Interviewer: What surface does the binder cover on this target, a spore coat protein U domain-containing protein from Alphaproteobacteria? Here are the sequences.

Target: MQLSKVAALALIASCPSLLSVSRAAAVSECSISGTLADWGENSTADIDLTSGGSCQLPIKIRGTVSGSDISQKPSHGKLKRLNLSTFEYKAKAKYKGSDTFAIKATGQGPTASGTSVITVHATIK

Starting binder: QPYYTEEQLRRAEEALYRFQDEAFAAMFAGLASAAEFRRYNRIDEEMDRLIREMRRALRRQRRRAAQ

Structure prediction before any mutation:
Amino acid sequence: MQLSKVAALALIASCPSLLSVSRAAAVSECSISGTLADWGENSTADIDLTSGGSCQLPIKIRGTVSGSDISQKPSHGKLKRLNLSTFEYKAKAKYKGSDTFAIKATGQGPTASGTSVITVHATIK
Amino acid sequence: QPYYTEEQLRRAEEALYRFQDEAFAAMFAGLASAAEFRRYNRIDEEMDRLIREMRRALRRQRRRAAQ
Repeated sequence: MQLSKVAALALIASCPSLLSVSRAAAVSECSISGTLADWGENSTADIDLTSGGSCQLPIKIRGTVSGSDISQKPSHGKLKRLNLSTFEYKAKAKYKGSDTFAIKATGQGPTASGTSVITVHATIK
Repeated sequence: QPYYTEEQLRRAEEALYRFQDEAFAAMFAGLASAAEFRRYNRIDEEMDRLIREMRRALRRQRRRAAQ
């Protein structure tokens, strides 16, 4: 096996600076956590971001999204749909505290199909 | 306009579900780096978009065949 192929793989695997940066708390735009759900089940997600920051929020339900909309607008930021499966929340500049919003999505997956409401709780620092 | 079969759609759906079984588990367990998280989301969105396009095309094909 040629040394260049092995060295290239080793360099990729041993580049810890990218992993360190990417694992920092409040990664560049936001950090996202939540519970896995299926279509027909409601769920929650939690996001952490800074004042004036933005967070891209993909819908994480197995399968495909056939429709989506905002079902509860945020009070301290703006929420917009980028496409059927992805939303963007932008926290108001200089606001620190909490916010809540919700997305209603319809889709189909291998185990269920239907409508789900995802409630998002934001902590803005 | 692209032509698709029901079998092609079913295979694409199965490929998406297999991808999601691994990717979503990694992301929810906190095991994905930020770069991996973004990459998984891009792949998932691209496959979702393709499947929606296939479904639209198959509906048109069925409508044309019925007229």

Designer: It covers a patch of strands and loops, with two helices lying across the target's stretch from K60 to V65. Helix 1 meets K60, R62 and G63, while helix 2 meets T64, V65 and neighbors such as P58, N83 and Q108. All structures and binding effects here are computed, not measured, and may be mistaken.

Interviewer: Each mutant is built on the running best and compared with it. What does Q20->M + F37->Y do?

Designer: Predicted affinity decreases sharply, and no reliable binding arrangement emerges. The binder's Q20, on helix 1, hydrogen-bonds to the backbone of target G63, which methionine cannot readily imitate. F37, on helix 2, rests against target I32, where an added hydroxyl may be unwelcome. Either could be responsible.

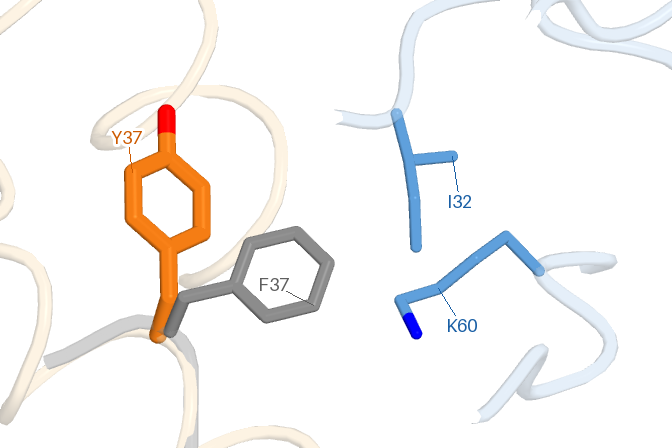
F37->Y is overlaid on the earlier pose near I32 and K60, with the old side chain gray, the new one orange and target residues blue. Each close-up shows one of several predicted models, with close polar atoms joined by dashes; some don't hold up in repeat predictions, and the text doesn't count them.

Interviewer: And Q20->D + F24->Y?

Designer: Again predicted affinity decreases steeply, with no dependable pose. Aspartate is shorter than glutamine and lacks its hydrogen-bond donor, so it may be unable to engage target G63. Tyrosine enlarges a helix 1 ring already lying against target K60. The two effects cannot be separated.

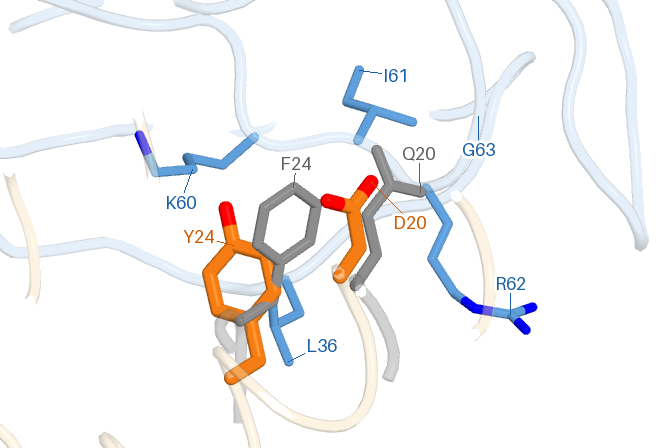
Q20->D and F24->Y are overlaid on the earlier pose beside target K60, R62 and G63.

Interviewer: What about F24->A + D48->Q?

Designer: Predicted affinity increases greatly, and this becomes the running best. On helix 2, D48 touches target T64 and bonds to the V65 backbone. Q48 keeps both and adds a bond to the G63 backbone, plausibly because its longer amide can both donate and accept. A24 meets target L36 in place of K60. The binder also repositions, its E45 gaining a bond to target S85 and its M27 leaving K60, so neither substitution earns sole credit.

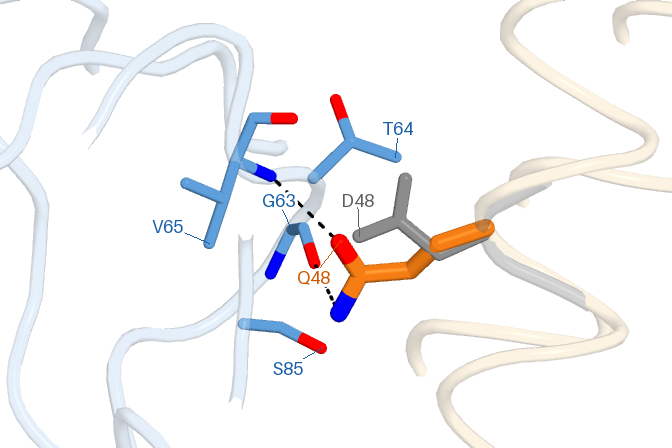
D48->Q appears with target G63, T64, V65 and S85, the old binder overlaid on the new pose.

Interviewer: How does F28->Y + E53->K fare?

Designer: Predicted affinity is about the same, so neither is kept. F28, on helix 1, lies against target T35 and K60, while tyrosine meets G34 and T35 as the binder resettles. That looks like an even trade. Position 53 on helix 2 stays clear of the target with either charge.

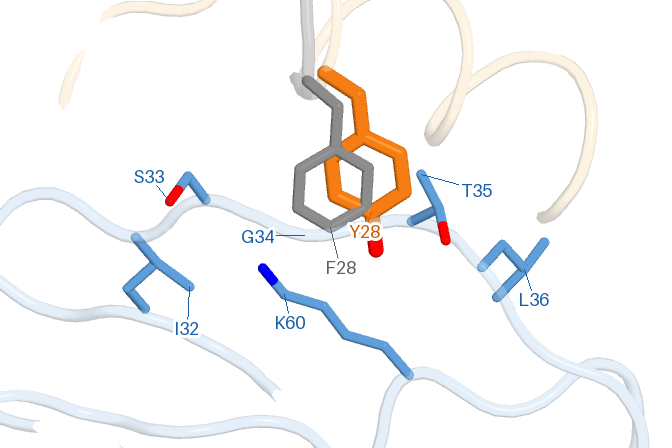
F28->Y is shown near target G34, T35 and K60.

Interviewer: What happens with D21->E + A34->N?

Designer: Predicted affinity increases, and both enter the running best. E21 preserves helix 1's salt bridge to target R62 with a longer side chain, although positions 20 and 21 no longer nestle against that arginine. On helix 2, N34 reaches target E29, where alanine makes no lasting contact, and the binder's N41 gains a hydrogen bond to target Q56. The wider polar footprint may explain the gain.

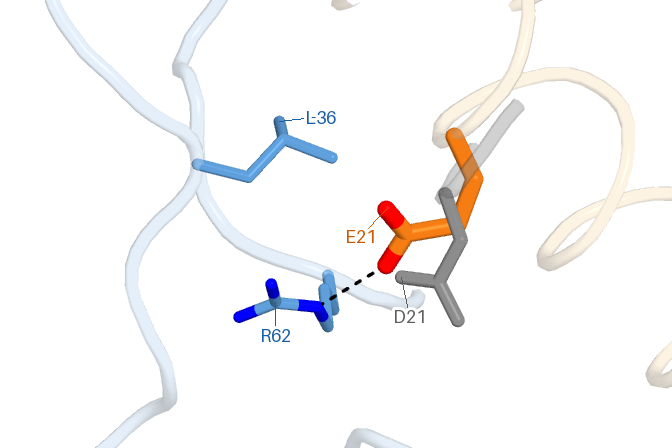
D21->E is shown with target L36 and R62.

Interviewer: And R39->A + Q48->K?

Designer: There is a large decrease in predicted affinity. R39, on helix 2, only grazes target L18, so alanine gives up little visible contact. K48 lies against target T64 and S85 but loses the backbone bonds to G63 and V65. The binder moves, and its contacts from F28 to K60 and from R38 and N41 to Q56 disappear. I suspect lysine, which can donate hydrogen bonds but cannot accept them.

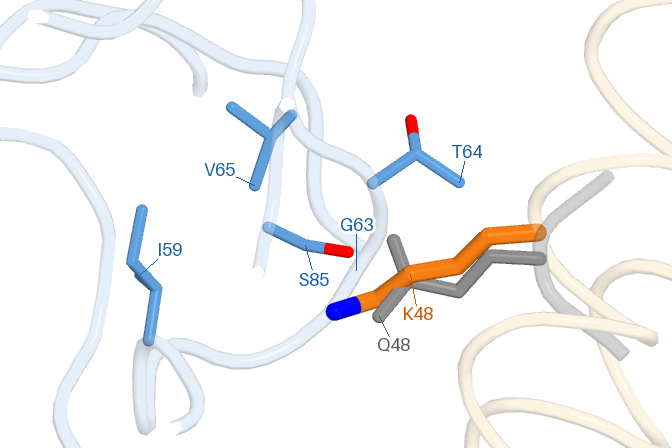
Q48->K is shown among target G63, T64, V65 and S85.

Interviewer: What comes of Y4->Q + I51->E?

Designer: Predicted affinity decreases heavily, and the binder finds no convincing placement. Y4 sits in a loop with no regular target contact, whereas I51, on helix 2, presses against target T64. Putting a charge into that nonpolar contact is the likelier cause, since burying a carboxylate means stripping away its water.

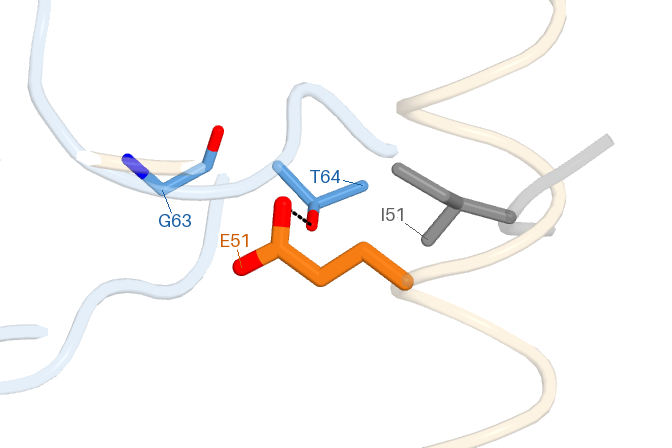
I51->E is shown beside target G63 and T64.

Interviewer: How about E46->F + R55->I, both on helix 2?

Designer: It decreases predicted affinity. R55 hydrogen-bonds to target T64 and Q108, and the shorter, nonpolar isoleucine reaches neither. The binder's E45 also loses its bond to S85. F46 picks up target I12, where glutamate has no partner, and other contacts appear with target K5, L18 and L19. These apparently fail to repay the lost bonds.

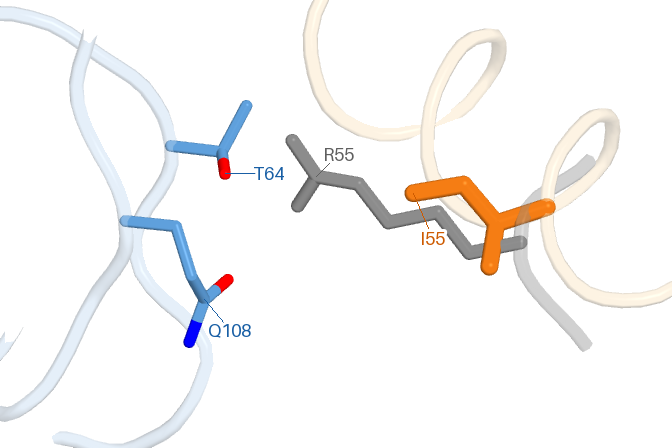
R55->I is shown with target T64 and Q108.

Interviewer: What does D44->N do alone?

Designer: Predicted affinity increases, so N44 joins the running best. Both residues merely brush target S85 from helix 2. The neighboring E45 gains a bond to the S85 backbone, while N41 loses one to target Q56. Removing a negative charge beside E45 may help it settle, but the contacts don't fully explain the gain.

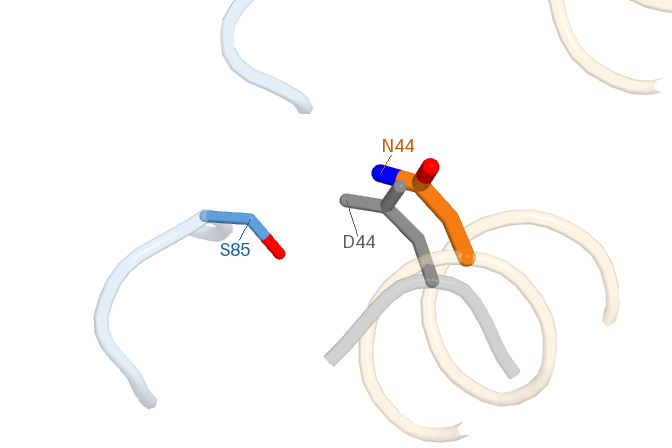
D44->N is shown next to target S85.

Interviewer: And A26->E + N41->L?

Designer: Predicted affinity holds roughly steady, and the running best stands. Position 26, on helix 1, is off the interface either way. On helix 2, N41 bonds to the target's Q56 backbone and touches P58 and T86. Leucine gives up the bond but fits against all of those residues, and the binder's F37 gains contact with P58. Nonpolar contact seems able to replace polar contact here.

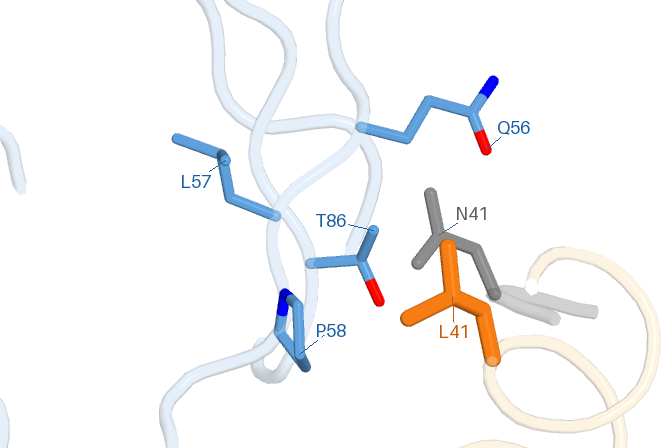
N41->L is shown among target Q56, P58 and T86.

Interviewer: What about Y3->A + L31->S?

Designer: There is no real change in predicted affinity, and neither carries forward. Both sit in binder loops. Position 3 has no stable partner before or after, and the small serine drops L31's contact with target R23, which suggests that contact is worth little.

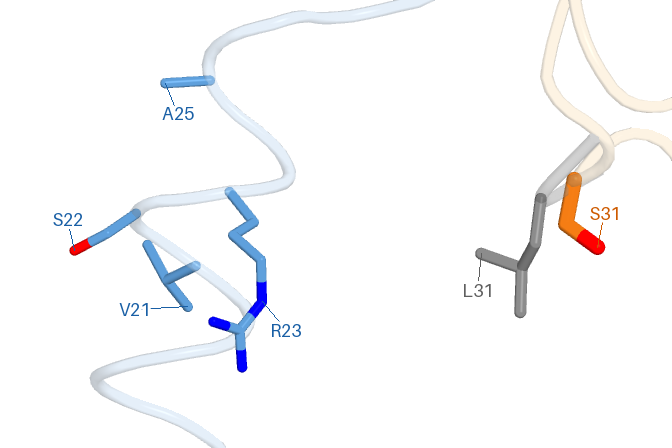
L31->S is shown near target S22 and R23.

Interviewer: And A12->W + M47->I?

Designer: Predicted affinity stays about level, so these are left behind too. Neither position 12 on helix 1 nor position 47 on helix 2 engages the target in either form. Even a large hydrophobic ring seems to offer nothing without a surface to meet.

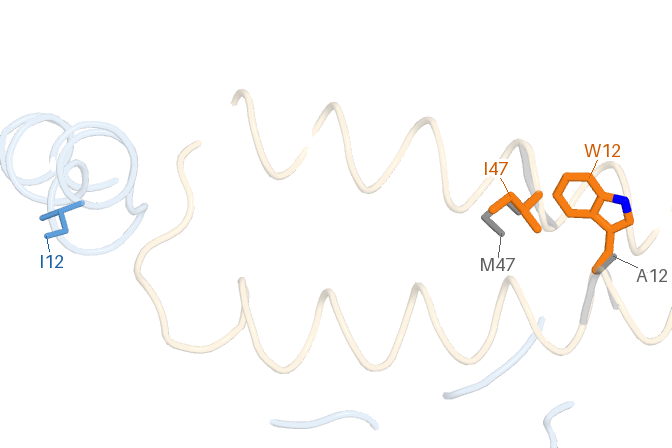
A12->W and M47->I are shown with target I12.

Interviewer: How does Q20->L + L31->I turn out?

Designer: Predicted affinity decreases a great deal. Leucine cannot make Q20's bond to the target's G63 backbone and hardly reaches that residue, while I31 meets target S22 instead of R23. The binder slides, losing L16's contact with G63, E45's bond to the S85 backbone and R52's contact with L84. Since position 31 tolerates serine and every replacement of Q20 so far accompanies a steep loss, I infer that the glutamine matters.

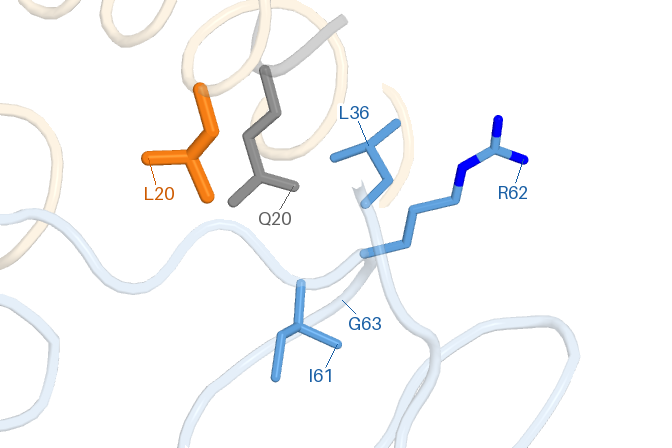
Q20->L is shown beside target I61, R62 and G63.

Interviewer: What does F28->G + E45->D do?

Designer: It leaves predicted affinity essentially unchanged and is not adopted. Glycine gives up the ring's contacts with target G34, T35 and K60. The shorter D45 still touches target N83 but loses its bonds to S85. Small gains, such as binder E21 meeting target L36, hardly explain the tolerance. It does caution against crediting the earlier increases to E45's bonds.

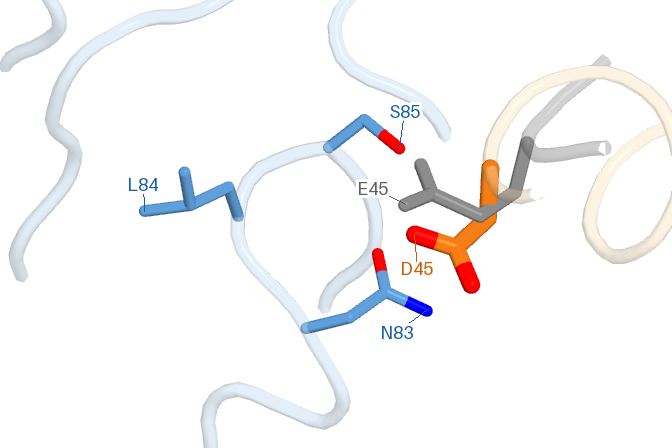
E45->D is shown with target N83, L84 and S85.

Interviewer: And L16->D + R52->M?

Designer: A steep decrease in predicted affinity follows, with no trustworthy pose. L16, on helix 1, covers target G63, and aspartate would bring a charge to that nonpolar contact. R52, on helix 2, leans on target L84 and bonds to the V65 backbone, a bond methionine cannot supply. Either or both could be costly.

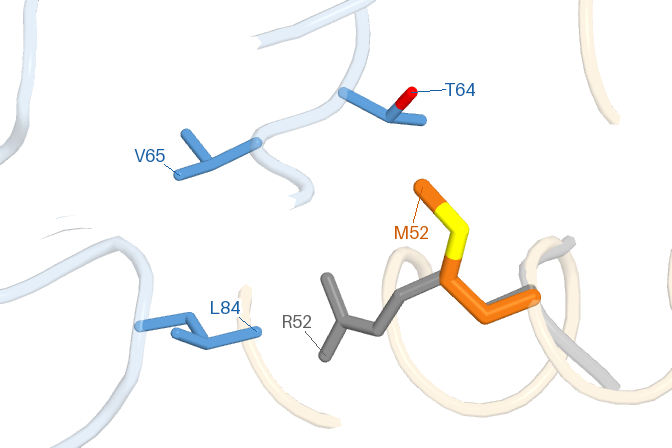
R52->M is overlaid on the earlier pose near target T64, V65 and L84.

Interviewer: What about N34->Y + E36->M?

Designer: Predicted affinity is much the same, so the running best remains. N34 hydrogen-bonds to target E29 and the C30 backbone. Tyrosine spreads over E29, C30 and C55, bonds to the Q56 backbone and engages E29 through its own backbone. Nearby on helix 2, M36 loses glutamate's faint contact with target V21. Covering more of this edge brings no evident net benefit.

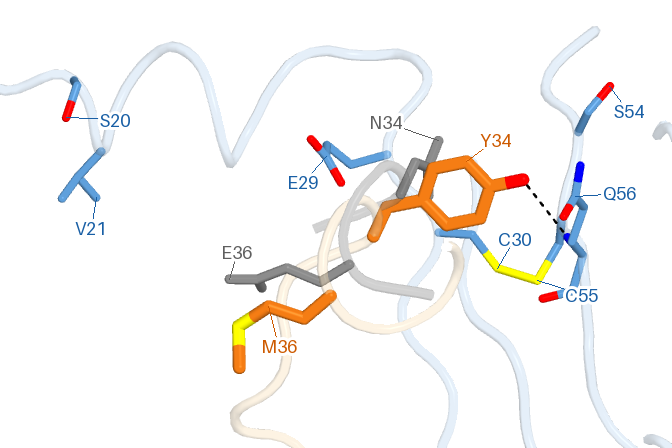
N34->Y and E36->M are shown near target V21, E29, C30, C55 and Q56.

Interviewer: And Q48->F alone?

Designer: Predicted affinity decreases drastically, and no credible complex forms in the prediction. Here the loss belongs to one substitution. Phenylalanine cannot make glutamine's bonds to the target's G63 and V65 backbone, and its ring may crowd T64. Together with the lysine mutant, this suggests a site that wants an amide.

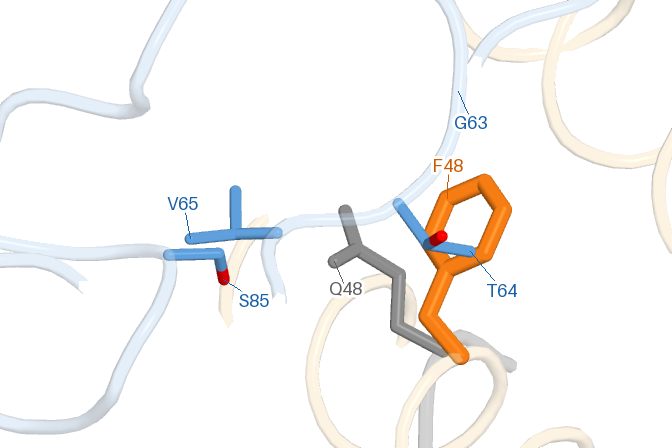
Q48->F is overlaid on the earlier pose beside target G63, T64 and V65.

Interviewer: Which design is best overall?

Designer: The one carrying D21->E + F24->A + A34->N + D44->N + D48->Q. Its predicted affinity is far above the starting binder's, and its interface is modelled with confidence.

Final binder: QPYYTEEQLRRAEEALYRFQEEAAAAMFAGLASNAEFRRYNRINEEMQRLIREMRRALRRQRRRAAQ

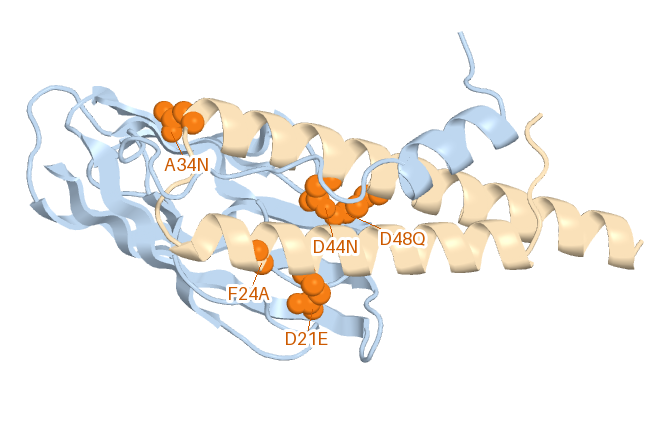
The whole final complex is shown, with the target pale blue, the binder pale orange and side chains that differ from the start as orange spheres.

Interviewer: So what does this target want from a binder?

Designer: The predictions favor a close fit to target G63, T64 and V65. The binder's Q20 and Q48 bond to the backbone there, L16 and I51 supply nonpolar contact, and R52 and R55 add long hydrogen-bond donors. Around that core, they favor an acidic residue at 21 facing target R62, a small one at 24, a polar one at 34 and neutral asparagine at 44. Binder positions 28, 31, 41 and 45 look more forgiving.

They disfavor replacing either glutamine, putting acids at 16 or 51, and trading R52 or R55 for nonpolar side chains. Most of these lessons are inferred from paired substitutions, and only the preferences for asparagine over aspartate at 44 and glutamine over phenylalanine at 48 are isolated.